Scientist: A tryptophan sits at one end of this site, with acidic and hydrophobic helical residues nearby. The target is an ATPase with chaperone activity from Orrella, possibly just one domain of it.

Target sequence: MSDERQILIPQAFLRLYQHPVSGKPIAPRAWLEERHELCEDFSQLLAQQVQAKVLDLGITRDDALERVARGLDADPAPLSLSAQEISWVKSRVAEILYHG

Starting antibody Fv: VH: DVQLQESGPSLVKPSQTLSLTCSVTGDSIEFLVLSWIRKFPGNRLEYMGYVRFTGKTFYNPSLKSRISITRDTSKNQYYLDLNSVTTEDTATYYCANGNLYYWGQGTLVTVSA VL: DIVLTQSPATLSVTPGNSVSLSCRASQSVYSFLHWYQQKSHESPRLLIKAASESISGIPSRFSGSGSGTDFTLSINSVETEDFGMYFCQQSVSFPYTFGGGTKLEIK

Folding the sequences together gives this model.
């Protein structure tokens, strides 16, 4: 069935967890769905934080995004995200901000 | 650096609710996945549950409906409530982040009449 | 629930020798198996994540291997500070579960 529109995981996220030669997933689908949901929710939260910094500090969106990105890189361990998930999140945050 | 610290009673009577607080410093808990783990006498570890960024919670079915994990982001604290305790709930309780990189120091809770 | 079985329950070793600790899962956990050390009166410490990935600040004498259902933690040239409990933990399927532990003690 549909749907619920099947949780569609973006191809860029699936590539984080594919075997580099075969392209086959290296994790079960349910795990991938939960990881993607977690990373998407975090991206939405960070996009809100970027907008708050623009308003509170009077800086550009690019500057606020850079500050948030540096924070992620400085101490990623508490976030419970892998390095490749953090890279995906940075791209996703930019997407949210500049498609809106 | 993220630091976690448990606080609460060390002695609880059977049938009461065990309530613990985890105080977090070094990062805002609204950006953390946060969990509770316990270690029984005899070195058995149990992952009790966790809460995600959105407040969505996940509880070990072994605890059924006895467990509740809640947050107060304004205090940067999150909480464990375990209802209807018995002596089998005697354990050292730890708060930790979701991938278990950072742990509190642990607090021993004894359930005894 | 996925059951993790650790063996041996106790391992006695003379410092300087190498050891291997086993963790077997009741079903595949892919590579999502993690190793922790817990010394007396301390909190657990993450040693190895995702079967074989190193953790900053952990001595290189600790290494992990395996996938699927069979996993090994290796300690090359055990030091006196290494004695304590070792646990494996899976994160593929909730509830996440721990093994029963291996106690590493001085021979």
């Amino acid at each position: 069935m549909s749907d619920e529109r099947q949780i569609l995981i973006p191809q860029a996220f699936l590539r984080l967890y594919q075997h580099p030669v075969s392209g086959k997933p290296i994790a079960p689908r349910a795990w991938l769905e939960e990881r993607h949901e977690l990373c998407e929710d975090f991206s939405q939260l960070l996009a809100q934080q970027v907008q708050a910094k623009v308003l509170d500090l009077g800086i550009t969106r690019d500057d606020a995004l850079e500050r948030v990105a540096r924070g992620l890189d400085a101490d990623p361990a508490p976030l419970s995200l892998s390095a490749q998930e953090i890279s995906w999140v940075k791209s996703r945050v930019a997407e949210i901000l500049y498609h809106g | 650096d993220v630091q976690l610290q448990e606080s609460g009673p060390s002695l609880v009577k059977p049938s009461q609710t065990l309530s613990l607080t985890c105080s977090v410093t070094g990062d805002s808990i609204e950006f953390l996945v946060l969990s509770w783990i316990r270690k029984f006498p005899g070195n058995r570890l149990e992952y009790m549950g966790y809460v995600r960024f959105t407040g969505k919670t996940f509880y070990n079915p072994s605890l059924k409906s006895r467990i509740s994990i809640t947050r107060d982001t304004s205090k940067n604290q999150y909480y464990l409530d375990l209802n209807s305790v018995t002596t089998e709930d005697t354990a050292t309780y730890y708060c930790a982040n979701g991938n278990l990189y950072y742990w509190g120091q642990g607090t021993l809770v004894t359930v005894s009449a | 629930d996925i059951v993790l079985t650790q063996s041996p329950a106790t391992l006695s070793v003379t410092p300087g020798n190498s050891v291997s600790l086993s963790c077997r899962a009741s079903q595949s956990v892919y590579s999502f198996l993690h190793w922790y050390q817990q010394k007396s009166h301390e909190s657990p410490r993450l040693l190895i994540k995702a079967a074989s990935e190193s953790i900053s600040g952990i001595p290189s004498r600790f290494s992990g291997s395996g996938s699927g259902t069979d996993f090994t933690l290796s300690i090359n040239s055990v030091e006196t500070e290494d004695f304590g409990m070792y646990f494996c933990q899976q994160s593929v399927s909730f509830p996440y579960t721990f093994g029963g532990g291996t106690k590493l003690e001085i021979k």

Colleague: That is the target's W31. Numbering runs sequentially along each chain, and residues without a heavy-chain or light-chain label are the target's. All structures and outcomes here are model predictions, plausible but untested.

Scientist: What do heavy-chain F31N and R52P do, in CDR-H1 and CDR-H2?

Colleague: They are predicted to destabilize the complex severely. The phenylalanine lay against F42, L45, L46 and Q49, while the arginine paired with E34 and E37. The variant cannot be placed reliably, so either loss could be responsible.

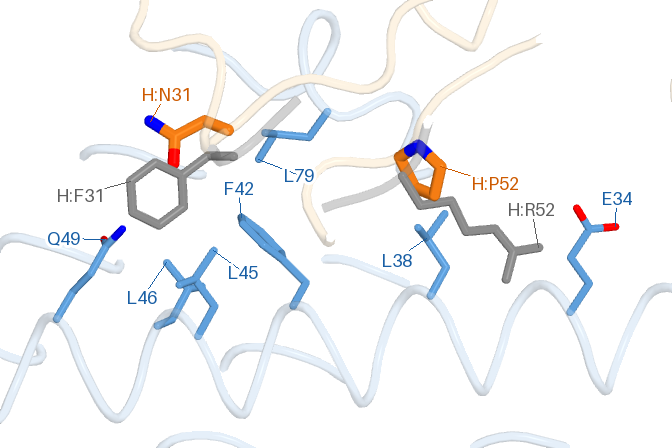
Heavy-chain F31N and R52P near target E34, F42 and L45, with old side chains gray, new ones orange and target residues blue. These views use one predicted model apiece and draw its polar contacts as dashes; the text follows the consensus of the predictions, so the two can differ.

Scientist: And heavy-chain Y101E, in CDR-H3?

Colleague: That is predicted to be helpful, and becomes the running best. The tyrosine rested on A77, whereas glutamate makes no lasting contact. Heavy-chain L32 now reaches L79, so the benefit may be indirect.

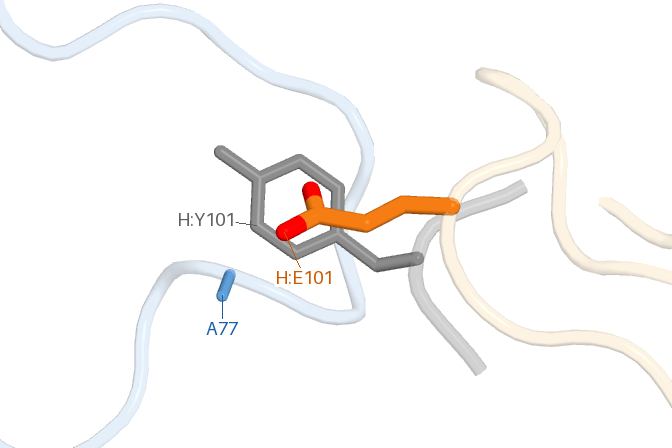
Heavy-chain Y101E beside target A77.

Scientist: What about heavy-chain T54R with Y102M?

Colleague: The pair is predicted to be harmless but no improvement, so it is left out. The CDR-H2 arginine trades threonine's contact with D41 for L45. In CDR-H3, methionine keeps P78 but gives up A77.

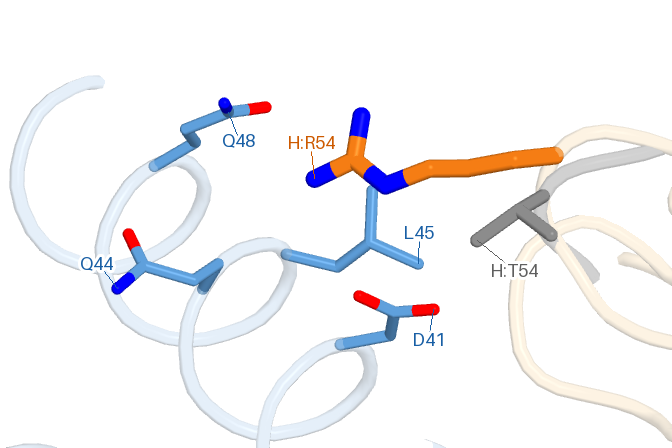
Heavy-chain T54R near target D41 and L45.

Scientist: How does light-chain Y30R fare in CDR-L1?

Colleague: It is predicted to be very harmful. Arginine still covers I26, A27 and P28, and even adds backbone hydrogen bonds to P25 and I26. However, heavy-chain contacts with P78 and L79 disappear. A flat ring may seat the antibody better on this nonpolar loop than a flexible, charged side chain.

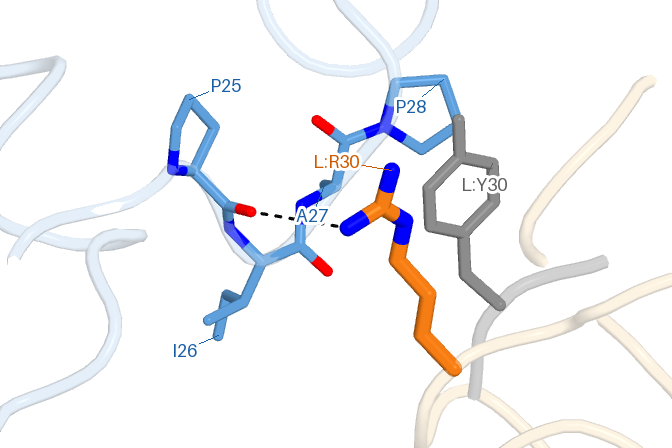
Light-chain Y30R against target P25, I26, A27 and P28.

Scientist: And light-chain F32V with S91L?

Colleague: Strong destabilization is predicted. The smaller CDR-L1 valine keeps W31 but loses A27, while the CDR-L3 leucine retains the backbone hydrogen bond to W31. Heavy-chain R52 also loses its salt bridge to E34. Either mutation could be disturbing the fit.

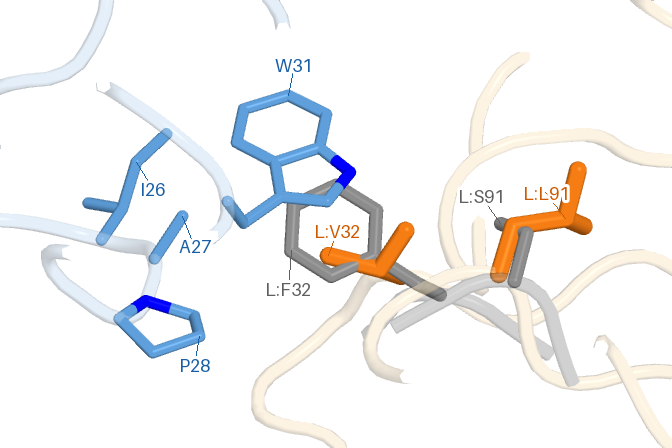
Light-chain F32V and S91L near target A27 and W31.

Scientist: What happens with heavy-chain F31I and L32P?

Colleague: Together they are predicted to stabilize the complex, giving a new running best. Isoleucine leaves the phenylalanine's hydrophobic patch and only grazes P78, while proline takes over F42, keeps L79 and releases P78. Heavy-chain I29, E30 and V33 gain L72, L45 and L38, respectively. CDR-H1 seems to settle differently, spreading its packing over more residues.

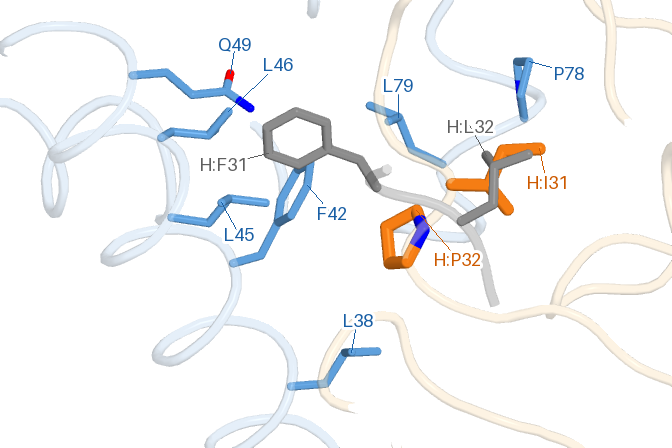
Heavy-chain F31I and L32P near target F42, L45, P78 and L79.

Scientist: What of heavy-chain I29D with light-chain Y30S?

Colleague: The prediction is considerable harm. Isoleucine nestled against G71, L72 and L79, where aspartate finds no stable contact. Serine merely brushes I26, where tyrosine spanned three residues. Both shed nonpolar packing, so the blame may be shared.

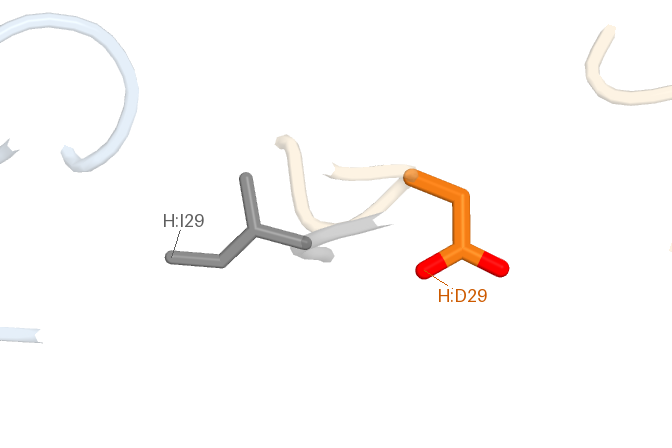
Heavy-chain I29D, with the old binder overlaid on the new pose and no target residue near enough to draw.

Scientist: And heavy-chain F53Y with light-chain S91G?

Colleague: These are predicted to destabilize the complex greatly. The CDR-H2 tyrosine keeps D41, F42 and L45 and adds a hydrogen bond to the D41 backbone, while glycine preserves the bond to W31. The contacts don't explain this result.

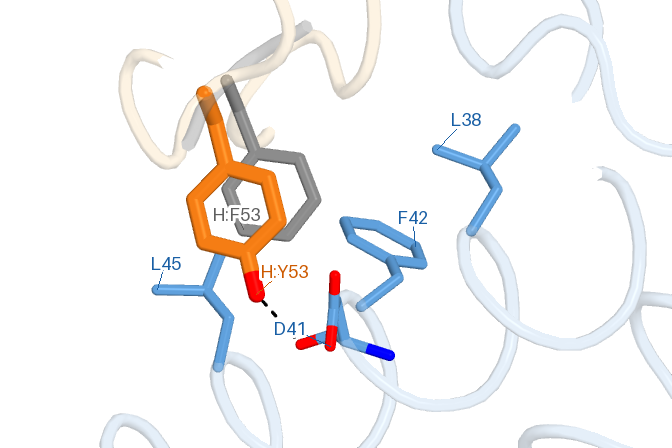
Heavy-chain F53Y among target D41, F42 and L45.

Scientist: How about heavy-chain K56A and N99L?

Colleague: They are predicted to be very harmful. Alanine removes the CDR-H2 lysine's salt bridges to E34 and E37, and heavy-chain R52 loses E34 too. The CDR-H3 leucine holds S80 much as asparagine did. Lost charge pairing is the likelier cause, though it isn't isolated.

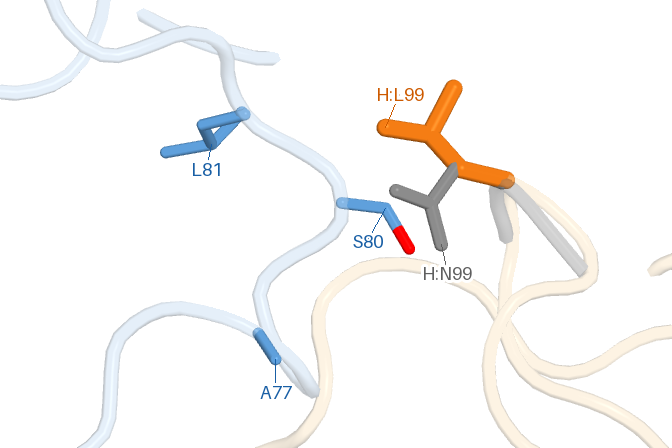
Heavy-chain N99L near target A77, S80 and L81.

Scientist: What do heavy-chain E30M and light-chain F94Y bring?

Colleague: A predicted stabilization, making this variant the running best. Methionine lies on L45 as glutamate did, plausibly suiting a leucine better because it is uncharged. The CDR-L3 tyrosine just reaches E34, where phenylalanine had no consistent contact. A few contacts elsewhere lapse, and neither mutation can take sole credit.

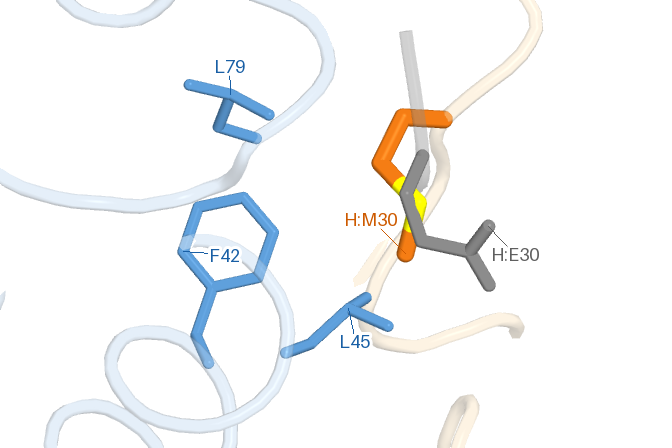
Heavy-chain E30M near target F42, L45 and L79.

Scientist: And light-chain Y30H?

Colleague: It is predicted to be neutral, and isn't kept. Histidine retains only P28 of the tyrosine's three partners. Given the arginine result, having a ring here may matter more than the breadth of contact.

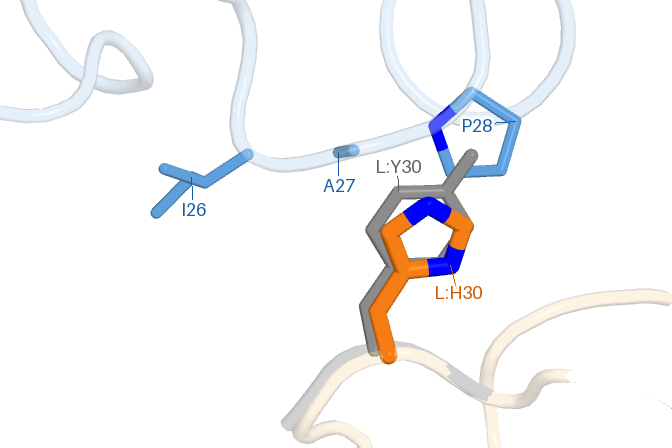
Light-chain Y30H beside target I26, A27 and P28.

Scientist: What about heavy-chain I31V with Y50F?

Colleague: Harmless, by the prediction, and the running best stays. Valine skims P78 as isoleucine did, and phenylalanine drops the CDR-H2 tyrosine's faint contact with E34. Both positions appear peripheral in this arrangement.

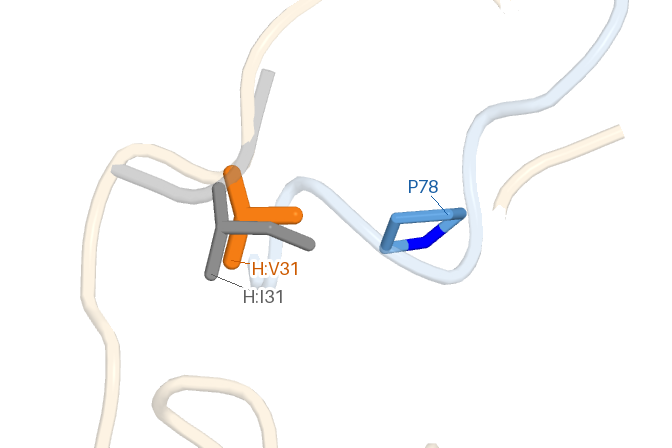
Heavy-chain I31V beside target P78.

Scientist: How does heavy-chain R52Y fare?

Colleague: That mutation is predicted to be harmful. Tyrosine still rests on L38 but cannot form the salt bridges to E34 and E37, and heavy-chain K56 also loses E34. This suggests the positive charge itself matters.

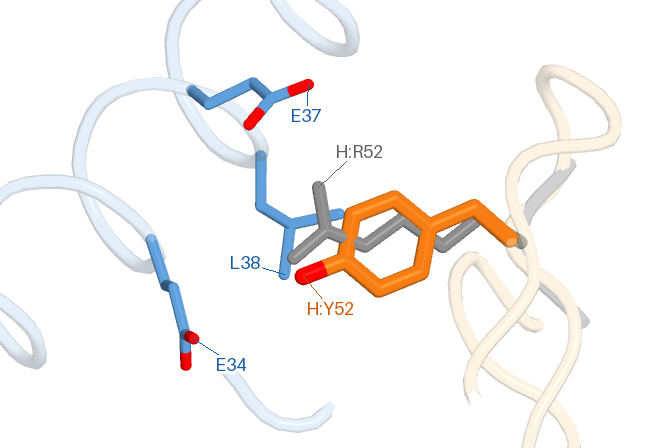
Heavy-chain R52Y near target E34, E37 and L38.

Scientist: And heavy-chain T54V with N99Q?

Colleague: They are predicted to destabilize the complex. Valine still meets D41, and glutamine keeps the packing and backbone hydrogen bond with S80, so the contacts offer no clear explanation.

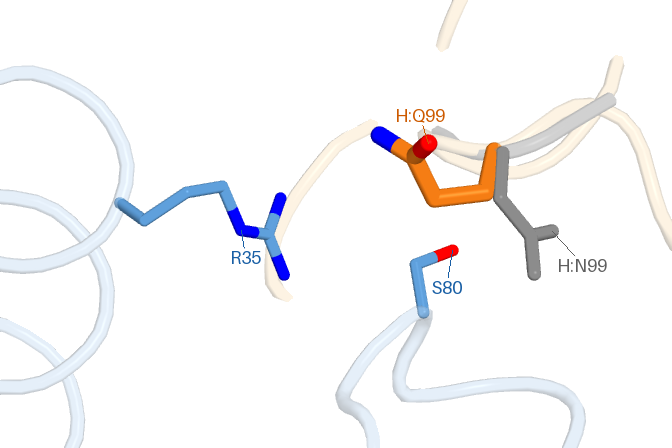
Heavy-chain N99Q near target R35 and S80.

Scientist: What comes of heavy-chain P32F with F53N?

Colleague: This pair is predicted to be harmful. The new phenylalanine covers L38, D41, F42 and L45 but abandons the proline's L79, while asparagine scarcely reaches L45. Heavy-chain V33 loses L38, and heavy-chain K56 loses E34. Apparently a ring from CDR-H1 cannot simply stand in for the one from CDR-H2.

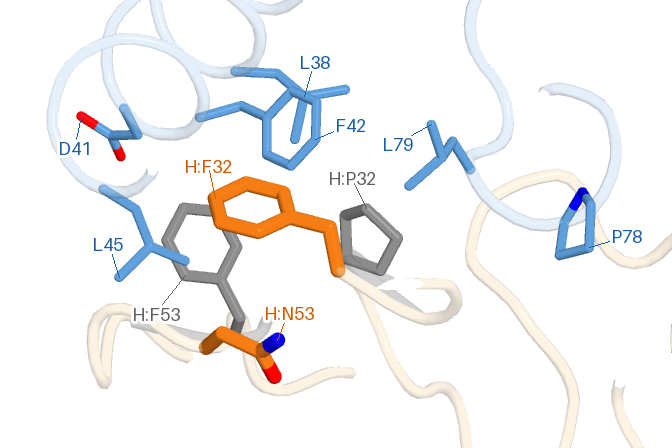
Heavy-chain P32F and F53N near target L38, F42, L45 and L79.

Scientist: Which design comes out best overall?

Colleague: The one carrying heavy-chain E30M, F31I, L32P and Y101E with light-chain F94Y. It is predicted to form a far more stable complex than the start, with a confidently modelled interface.

Its sequences: VH: DVQLQESGPSLVKPSQTLSLTCSVTGDSIMIPVLSWIRKFPGNRLEYMGYVRFTGKTFYNPSLKSRISITRDTSKNQYYLDLNSVTTEDTATYYCANGNLEYWGQGTLVTVSA VL: DIVLTQSPATLSVTPGNSVSLSCRASQSVYSFLHWYQQKSHESPRLLIKAASESISGIPSRFSGSGSGTDFTLSINSVETEDFGMYFCQQSVSYPYTFGGGTKLEIK

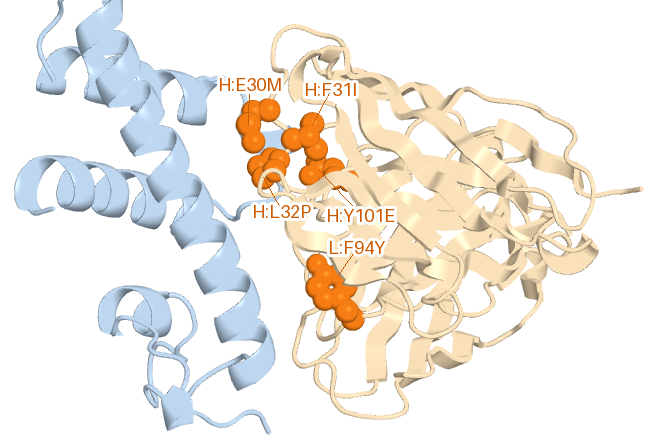
The whole final complex, with the target pale blue, the binder pale orange and side chains that differ from the start as orange spheres.

Scientist: So what does this target want from a binder?

Colleague: The predictions favor positive charges at heavy-chain 52 and 56, facing E34 and E37. They favor nonpolar cover for L38, F42, L45 and L79, supplied by heavy-chain M30, P32, V33 and F53. Heavy-chain N97, G98 and N99 provide hydrogen bonds around A77 and S80, while heavy-chain 101 needs no ring. Rings at light-chain 30 and 32 suit the I26 to P28 loop and W31, to which light-chain S91 hydrogen-bonds through its backbone.

They disfavor removing those positive charges or putting arginine at light-chain 30. Replacing heavy-chain I29, F53 or N99, or light-chain F32 or S91, also looks risky, though those mutations only appear in pairs. An extra hydrogen bond alone is no reason to expect tighter binding.